The target was a SUF system FeS cluster assembly SufBD core domain-containing protein from the Microgenomates group.

Target sequence: MKKRTQGIKDSRTQDVERFLVTEPGKYEYEVIMDELNSEKDLLGIIKAETEGDYEINLLSRHEVGKTKCRVEVKGIVSNGARVKVKGRVKIDEGAIGSDSFLAMKLLMLDNRSLAVAEPELEIENNEVKASHSASVGRIDEEQLFYLATRGVSKSEAEKLIIKGFLGVE

Starting minibinder sequence: VRLERLRPEDDGLRATAEIEDGNAHVHAEYDPPPDAPPRRFRLRTRIVLEGDDPTVRFPFEPLPPR

This is the structural model for those sequences.
């Protein structure tokens, strides 16, 4: 299934357009910077808690200059889920003064799962600022131990850590 | 514990990776100075975590001429 994200400011999502992935499948999202001096933010949440293949493909493309784009994807990977997040920042030749950032953060909750983060920069013009980051890691055992010393079960400690990681209430 | 630092290019492109205790973090940034030679390129970062040890790669590819 393919989705195209357009007009973050036009959608009245206030500050950030968002997506949520909870089931195996193939997902495609795009943020196209096609209006001079515009700014768009996208936040993706992946809750991959059932076994299967989750493929998320992102494109942030700057077609005109003086635009700012921020894309962040956060994911939970557990229960044998195989999660692959591929994101591309593409800055076209004429998009002078583009400022682009792409971040991917995946938290793996067990050892039988697979987490792949693949951010990509494609630069056609050097009058730009572009960056990406990716973090893939496991739940912090020291934090689980600390909470256990305070009487919090492993199940509840994991829920607290996941809530903090995803930033949802 | 494993720390890796990757720097594929100098003219405004910085790429670093840290691997520690089964966790990996990478950062890549292109912010060239005003007088840097023009660059057209693709930088692909890949982190894979399966089992205990992550792997990290930074393939860099100059784009073909226009």
């Amino acid at each position: 299934m393919k989705k195209r994200t357009q007009g973050i400011k036009d959608s009245r999502t206030q500050d950030v357009e968002r997506f949520l992935v909870t089931e195996p499948g193939k997902y495609e999202y795009e943020v196209i910077m096609d209006e001079l001096n515009s700014e768009k933010d996208l936040l993706g949440i992946i809750k991959a808690e059932t076994e299967g293949d989750y493929e998320i493909n992102l494109l942030s493309r700057h077609e005109v200059g003086k635009t700012k784009c921020r894309v962040e994807v956060k994911g939970i990977v557990s229960n044998g889920a195989r999660v692959k997040v591929k994101g591309r920042v593409k800055i076209d030749e004429g998009a002078i003064g583009s400022d682009s950032f792409l971040a991917m953060k995946l938290l793996m909750l067990d050892n039988r799962s697979l987490a792949v983060a693949e951010p990509e920069l494609e630069i056609e013009n050097n009058e730009v600022k572009a960056s990406h980051s990716a973090s893939v890691g496991r739940i912090d055992e020291e934090q689980l131990f600390y909470l256990a010393t305070r009487g919090v079960s492993k199940s509840e400690a994991e829920k607290l850590i996941i809530k903090g990681f995803l930033g949802v209430e | 514990v494993r720390l890796e630092r990757l720097r594929p290019e100098d003219d405004g492109l910085r790429a670093t990776a840290e691997i520690e205790d089964g966790n990996a973090h990478v950062h890549a940034e292109y912010d060239p100075p005003p007088d840097a030679p023009p660059r057209r390129f693709r930088l692909r970062t890949r982190i894979v975590l399966e089992g205990d040890d992550p792997t990290v790669r930074f393939p860099f590819e100059p784009l073909p001429p226009r």

All structures and binding effects described here were inferred by computation, not observed in experiments.

## Variant 1

Binder Ala36 was changed to Lys, Leu43 to Ile and Arg44 to Pro. The first two had made backbone hydrogen bonds to target Asn126 and Leu121, while Arg44 had touched target Glu118 and formed a salt bridge with Glu120.

Predicted affinity was essentially unchanged, so the starting design remained the incumbent. Both backbone bonds persisted, and proline touched only Glu120. The Arg44 salt bridge appeared dispensable in this combination.

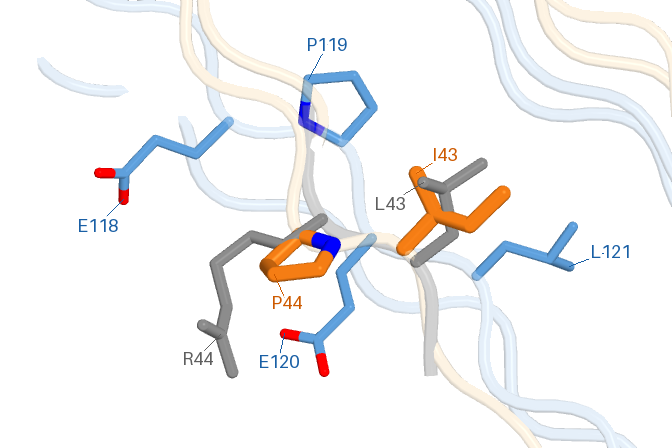
Leu43 to Ile and Arg44 to Pro are shown near target Glu118, Glu120 and Leu121, with old side chains gray, new ones orange and target residues blue. Throughout, dashed lines are the polar contacts of just the one model drawn; only those that persist from model to model count as bonds in the text.

## Variant 2

The single substitution was Ala24 to Gln, where the binder backbone paired with target Val136.

The variant underperformed in silico. Glutamine kept the pairing without adding contacts, and binder Asp52 gained a salt bridge to target Arg138. These contacts did not explain the decline.

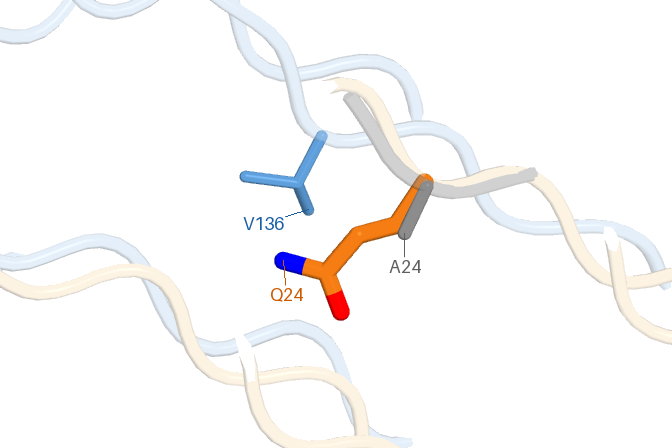
Ala24 to Gln is shown beside target Val136.

## Variant 3

This variant combined Pro32 to Glu, Ala36 to Gln and Arg46 to Gln. Both binder loop residues, Pro32 and Ala36, had contacted target Asn126, and Arg46 had rested against target Glu118.

The calculation disfavored it. The Asn126 contacts survived, and Gln46 hydrogen-bonded to Glu118. Removing a positive charge beside that glutamate may have hurt, as may losing the rigid proline.

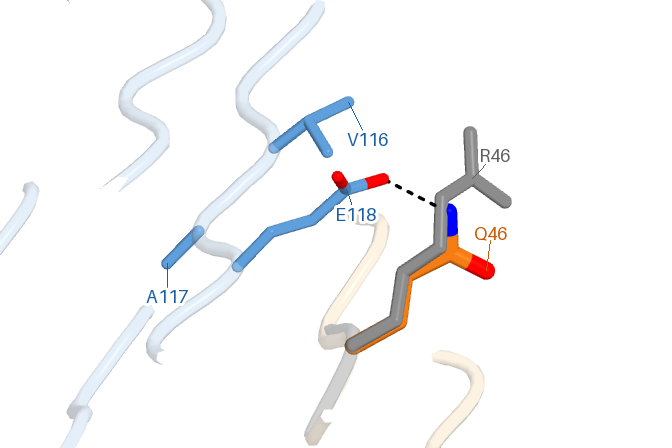
Arg46 to Gln is shown with target Val116 and Glu118.

## Variant 4

Leu43 to Ala shortened a binder strand residue whose only steady target contact was backbone pairing with Leu121.

Predicted affinity rose, and this variant became the incumbent. Alanine kept the pairing, and no new contact accounted for the gain. Possibly a smaller side chain let the paired strands settle more comfortably.

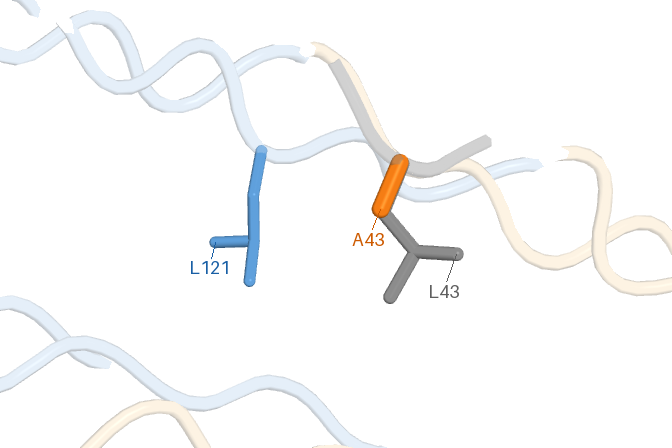
Leu43 to Ala is shown opposite target Leu121.

## Variant 5

The new incumbent received Ala36 to Asn, Ala43 to Gly and Arg44 to Gln. The alanines had made backbone bonds to target Asn126 and Leu121, and Arg44 had formed salt bridges with both Glu118 and Glu120.

The result was expected to be a much weaker binder. Asn36 lost steady contact, and Gln44 merely touched Glu120. Gly43 stayed paired, but glycine's flexibility may have destabilized the strand, compounding those losses.

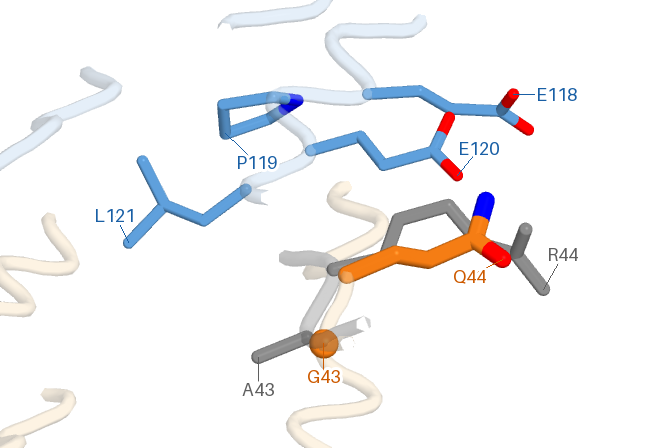
Arg44 to Gln and Ala43 to Gly are shown with target Glu118, Glu120 and Leu121.

## Variant 6

The substitutions were Asn23 to Glu, Arg46 to Gln and Ile47 to Gln. Asn23 had contacted target Gly137 and Arg138, Arg46 had formed a salt bridge with target Glu118, and Ile47 had lain against target Ala134 and Val136.

Predicted affinity fell. Glu23 lost the hydrogen bond to Arg138, Gln46 traded the salt bridge for a hydrogen bond, and Gln47 lost Ala134. A polar amide at a hydrophobic site was one plausible cost among several.

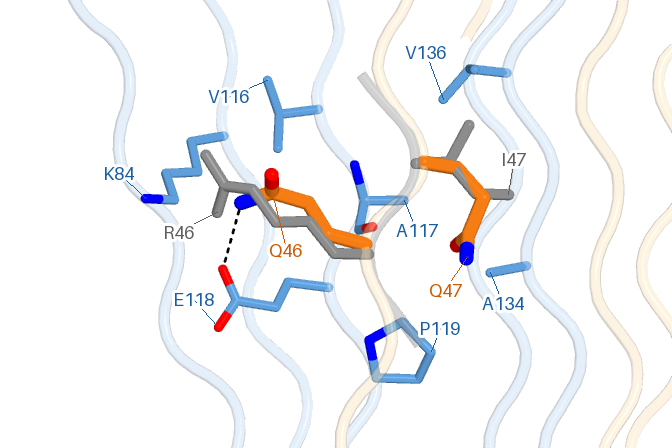
Ile47 to Gln and Arg46 to Gln are shown near target Glu118, Ala134 and Val136.

## Variant 7

Three binder loop positions changed: Ala36 to Gly, Pro38 to Lys and Leu63 to Trp. Ala36 had bonded to target Asn126, which Pro38 only grazed, and Leu63 had touched target Glu124.

The calculation strongly disfavored the set. Lys38 reached Asn126 and Trp63 lay against target Glu122, but Gly36 lost its hydrogen bond. Adding glycine while removing proline may have loosened the loop.

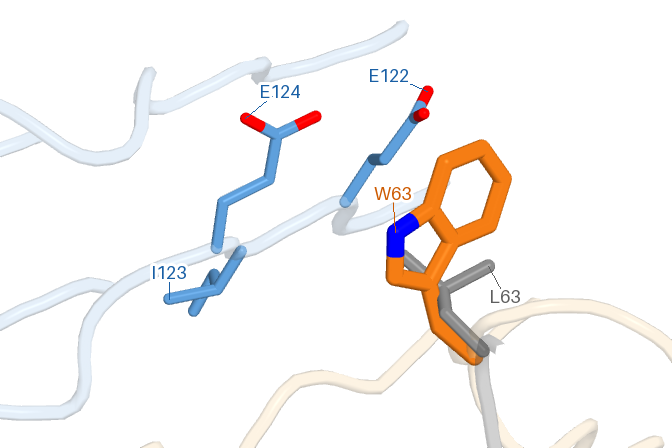
Leu63 to Trp is shown beside target Glu122 and Glu124.

## Variant 8

Asp21 to Glu accompanied Phe41 to Ile and Ala43 to Arg. Asp21 had lacked a steady partner, Phe41 had paired with and leaned on target Ile123, and Ala43 had paired with target Leu121.

This variant underperformed the incumbent in silico. Ile41 and Arg43 retained those contacts, while others shifted in both directions. A long side chain at 43 may have undone alanine's benefit, though that effect was not isolated.

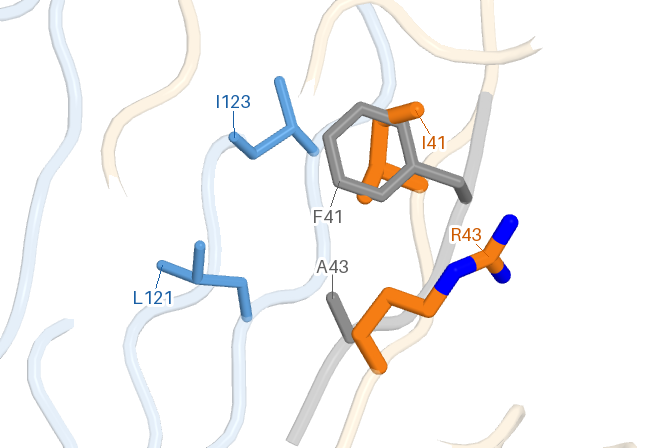
Phe41 to Ile and Ala43 to Arg are shown with target Leu121 and Ile123.

## Variant 9

Binder Arg40 went to Leu, Arg44 to Ile and Phe58 to His. Arg40 had formed a salt bridge with target Glu124, and Arg44 with Glu118 and Glu120. Phe58 had only brushed target His132.

Predicted affinity fell steeply. Leu40 and Ile44 still touched the glutamates but could not complement their charge, and His58 made no steady contact. Stripping two arginines from this acidic strand probably contributed.

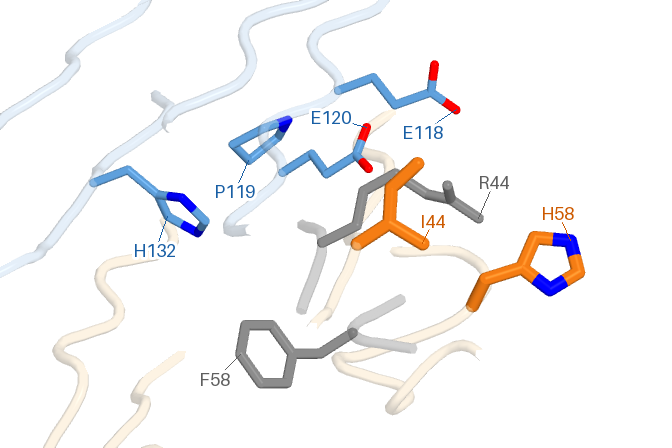
Arg44 to Ile and Phe58 to His are shown with target Glu118, Glu120 and His132.

## Variant 10

Ile47 to Thr was tested alone. The isoleucine had paired with target Ala117 and set its side chain against Ala134 and Val136.

The variant was expected to bind far more weakly. Threonine kept the pairing and Val136 but lost Ala134, and binder Thr45 lost its contacts with target His132. Since both side chains are beta-branched, the site seemed to need isoleucine's greater size and hydrophobicity.

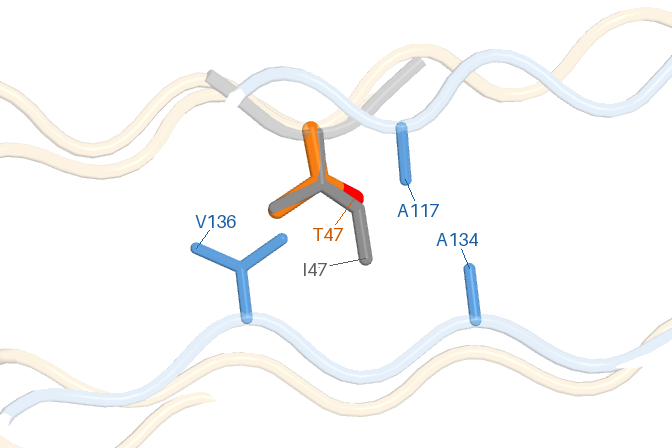
Ile47 to Thr is shown among target Ala117, Ala134 and Val136.

## Variant 11

This variant carried Ala28 to Tyr, Tyr30 to His and Arg42 to Asn. Ala28 had touched target His132, while Tyr30 had covered target Ile123, Asn126 and Val128. Arg42 had formed salt bridges with target Glu120 and Glu122.

It underperformed by a wide margin in silico. Tyr28 added contacts with target Pro119 and Leu121, but His30 lost Ile123 and Asn42 lost both bridges. Those losses may have outweighed the added packing.

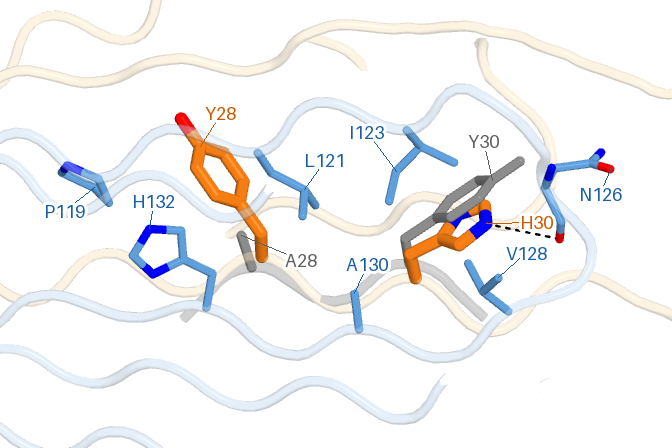
Tyr30 to His and Ala28 to Tyr are shown near target Leu121, Ile123, Val128 and His132.

## Variant 12

His25 to Trp replaced a binder strand residue that had hydrogen-bonded to target Ser135.

The substitution was disfavored by the calculation. Tryptophan rested on the serine without bonding to it, suggesting that a polar partner suited this hydroxyl better than a larger ring.

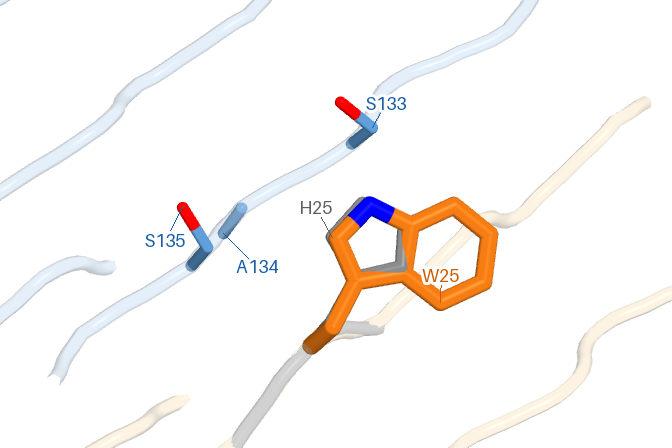
His25 to Trp is shown beside target Ser133, Ala134 and Ser135.

## Variant 13

Arg39 to Phe, Leu49 to Phe and Asp52 to Glu came together. Arg39 had skimmed the target around Asn126, Leu49 had nestled against target Met108, Val136 and Gly137, and Asp52 had formed a salt bridge with target Arg138.

Predicted affinity dropped sharply. Phe39 remained peripheral and Phe49 additionally reached Arg138, but the salt bridges from binder positions 52 and 46 disappeared. The ring at 49 may have crowded its site.

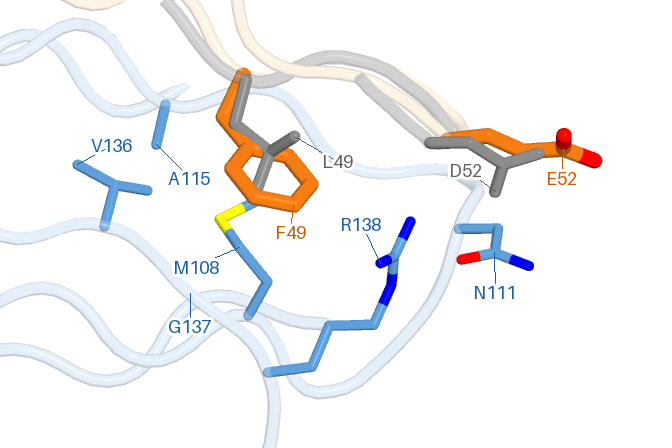
Leu49 to Phe and Asp52 to Glu are shown with target Met108, Val136 and Arg138.

## Variant 14

The substitutions were Phe41 to Ile, Arg44 to Lys and Glu50 to Asn. Phe41 had lain against target Ile123, Arg44 had bridged to target Glu118 and Glu120, and Glu50 had touched target Leu114.

The calculation heavily disfavored this combination. Asn50 kept its contact, but Ile41 retained only backbone pairing, and Lys44 scarcely reached the glutamates despite its charge. Weakening two sites on one strand was a possible cause.

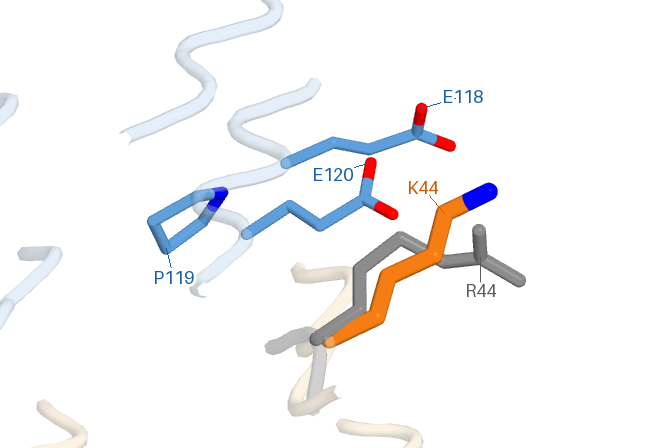
Arg44 to Lys is shown opposite target Glu118 and Glu120.

## Variant 15

Pro32 to Ser altered the binder loop where proline had rested on target Asn126.

A much weaker binder was predicted. Serine made hydrogen bonds to the backbones of target Asn126 and Val128, but the packing was gone. Proline's shape and rigidity were apparently worth more than the extra bonds.

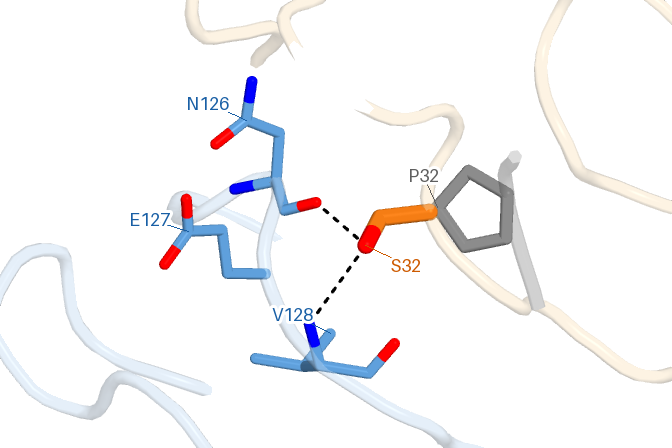
Pro32 to Ser is shown near target Asn126 and Val128.

## Variant 16

Binder Val26 went to Ser, Ala36 to Glu and Arg44 to Ala. The first two had made backbone bonds to target Ala134 and Asn126, and Arg44 had bridged to target Glu118 and Glu120.

The variant outperformed the incumbent in silico and replaced it. Ser26 added a hydrogen bond to the Ala134 backbone, Glu36 kept the loop bond, and Ala44 merely touched Glu120. Ser26 or Glu36 may have offset the lost salt bridges, but neither was tested alone.

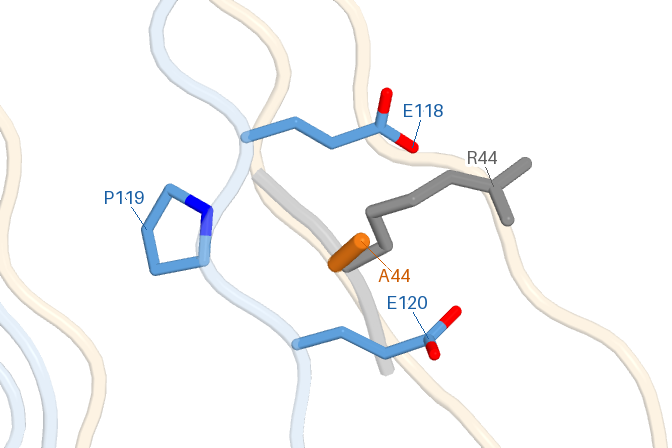
Arg44 to Ala is shown opposite target Glu118 and Glu120.

## Variant 17

With Ser26, Glu36, Ala43 and Ala44 carried forward, Arg40 was changed to Glu, Phe41 to Met and Arg42 to Glu. The arginines had formed salt bridges with target Glu124 and Glu122, and Phe41 had touched target Ile123.

Predicted affinity fell a long way. Met41 contacted target Leu121 and Ile123, but both bridges vanished and Glu42 sat close to Glu122. Repulsion from the acidic strand was the likeliest explanation.

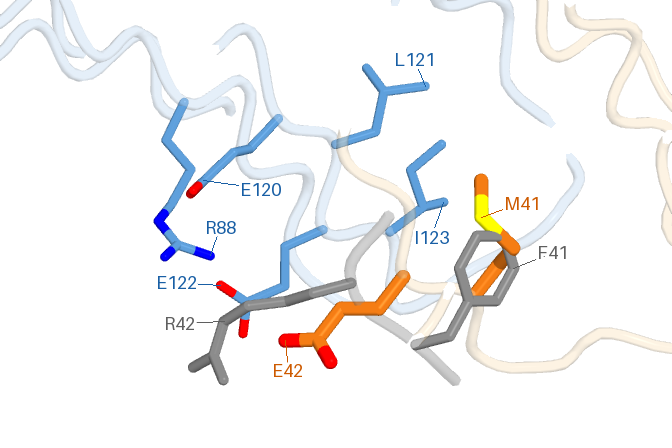
Arg42 to Glu and Phe41 to Met are shown with target Arg88, Glu122 and Ile123.

## Variant 18

Asn23 to Arg was combined with two reversions, Ser26 to Val and Ala44 to Arg. Asn23 had contacted target Gly137 and Arg138, Ser26 had bonded to target Ala134, and Ala44 had touched target Glu120.

The calculation favored this variant, which became the incumbent. Arg44 regained the Glu120 salt bridge, and Val26 kept only backbone pairing. Arg23 hardly met the target, but neighboring Gly22 paired with target Arg138. The restored bridge or the extended pairing could each have helped.

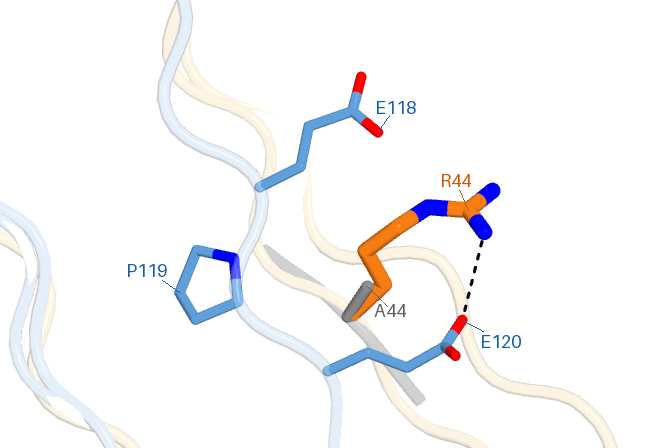
Ala44 to Arg is shown opposite target Glu118 and Glu120.

## The resulting design

Variant 18 was the best overall and was expected to be a far stronger binder than the start. Its net substitutions were Asn23 to Arg, Ala36 to Glu and Leu43 to Ala.

Final sequence: VRLERLRPEDDGLRATAEIEDGRAHVHAEYDPPPDEPPRRFRARTRIVLEGDDPTVRFPFEPLPPR

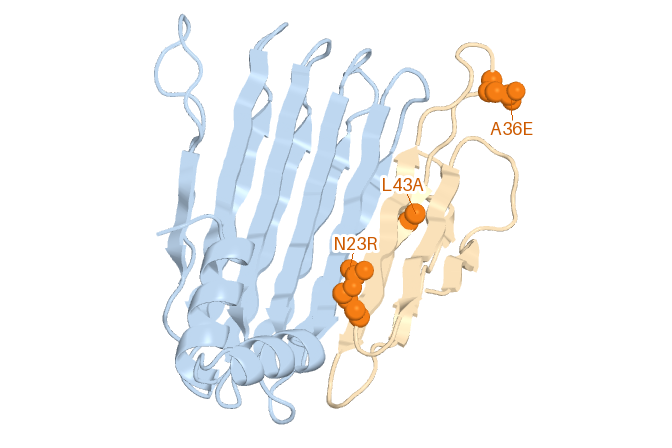
The final complex is shown with the target pale blue, the binder pale orange and side chains that differ from the start as orange spheres.

The predictions favored a binder that paired two strands with the target backbone: binder residues 22 to 30 along target Arg138 to Ala130, and 41 to 49 along target Ile123 to Ala115. Binder Tyr30, Phe41, Ile47 and Leu49 supplied hydrophobic packing, with the clearest evidence for isoleucine at 47. Single substitutions also supported a small alanine at 43, a hydrogen-bonding histidine at 25 and a rigid proline at 32.

Binder arginines at 40, 42, 44 and 46 complemented target Glu124, Glu122, Glu120 and Glu118, although Arg44 was replaceable in some combinations. Position 36 accepted varied side chains in designs that kept its backbone bond to target Asn126.

The calculations argued against polar residues at 47 and, less directly, against glycine at 36 or 43 and neutral or acidic replacements at 40 and 42. Extra bulk or extra hydrogen bonds alone did not reliably raise predicted affinity.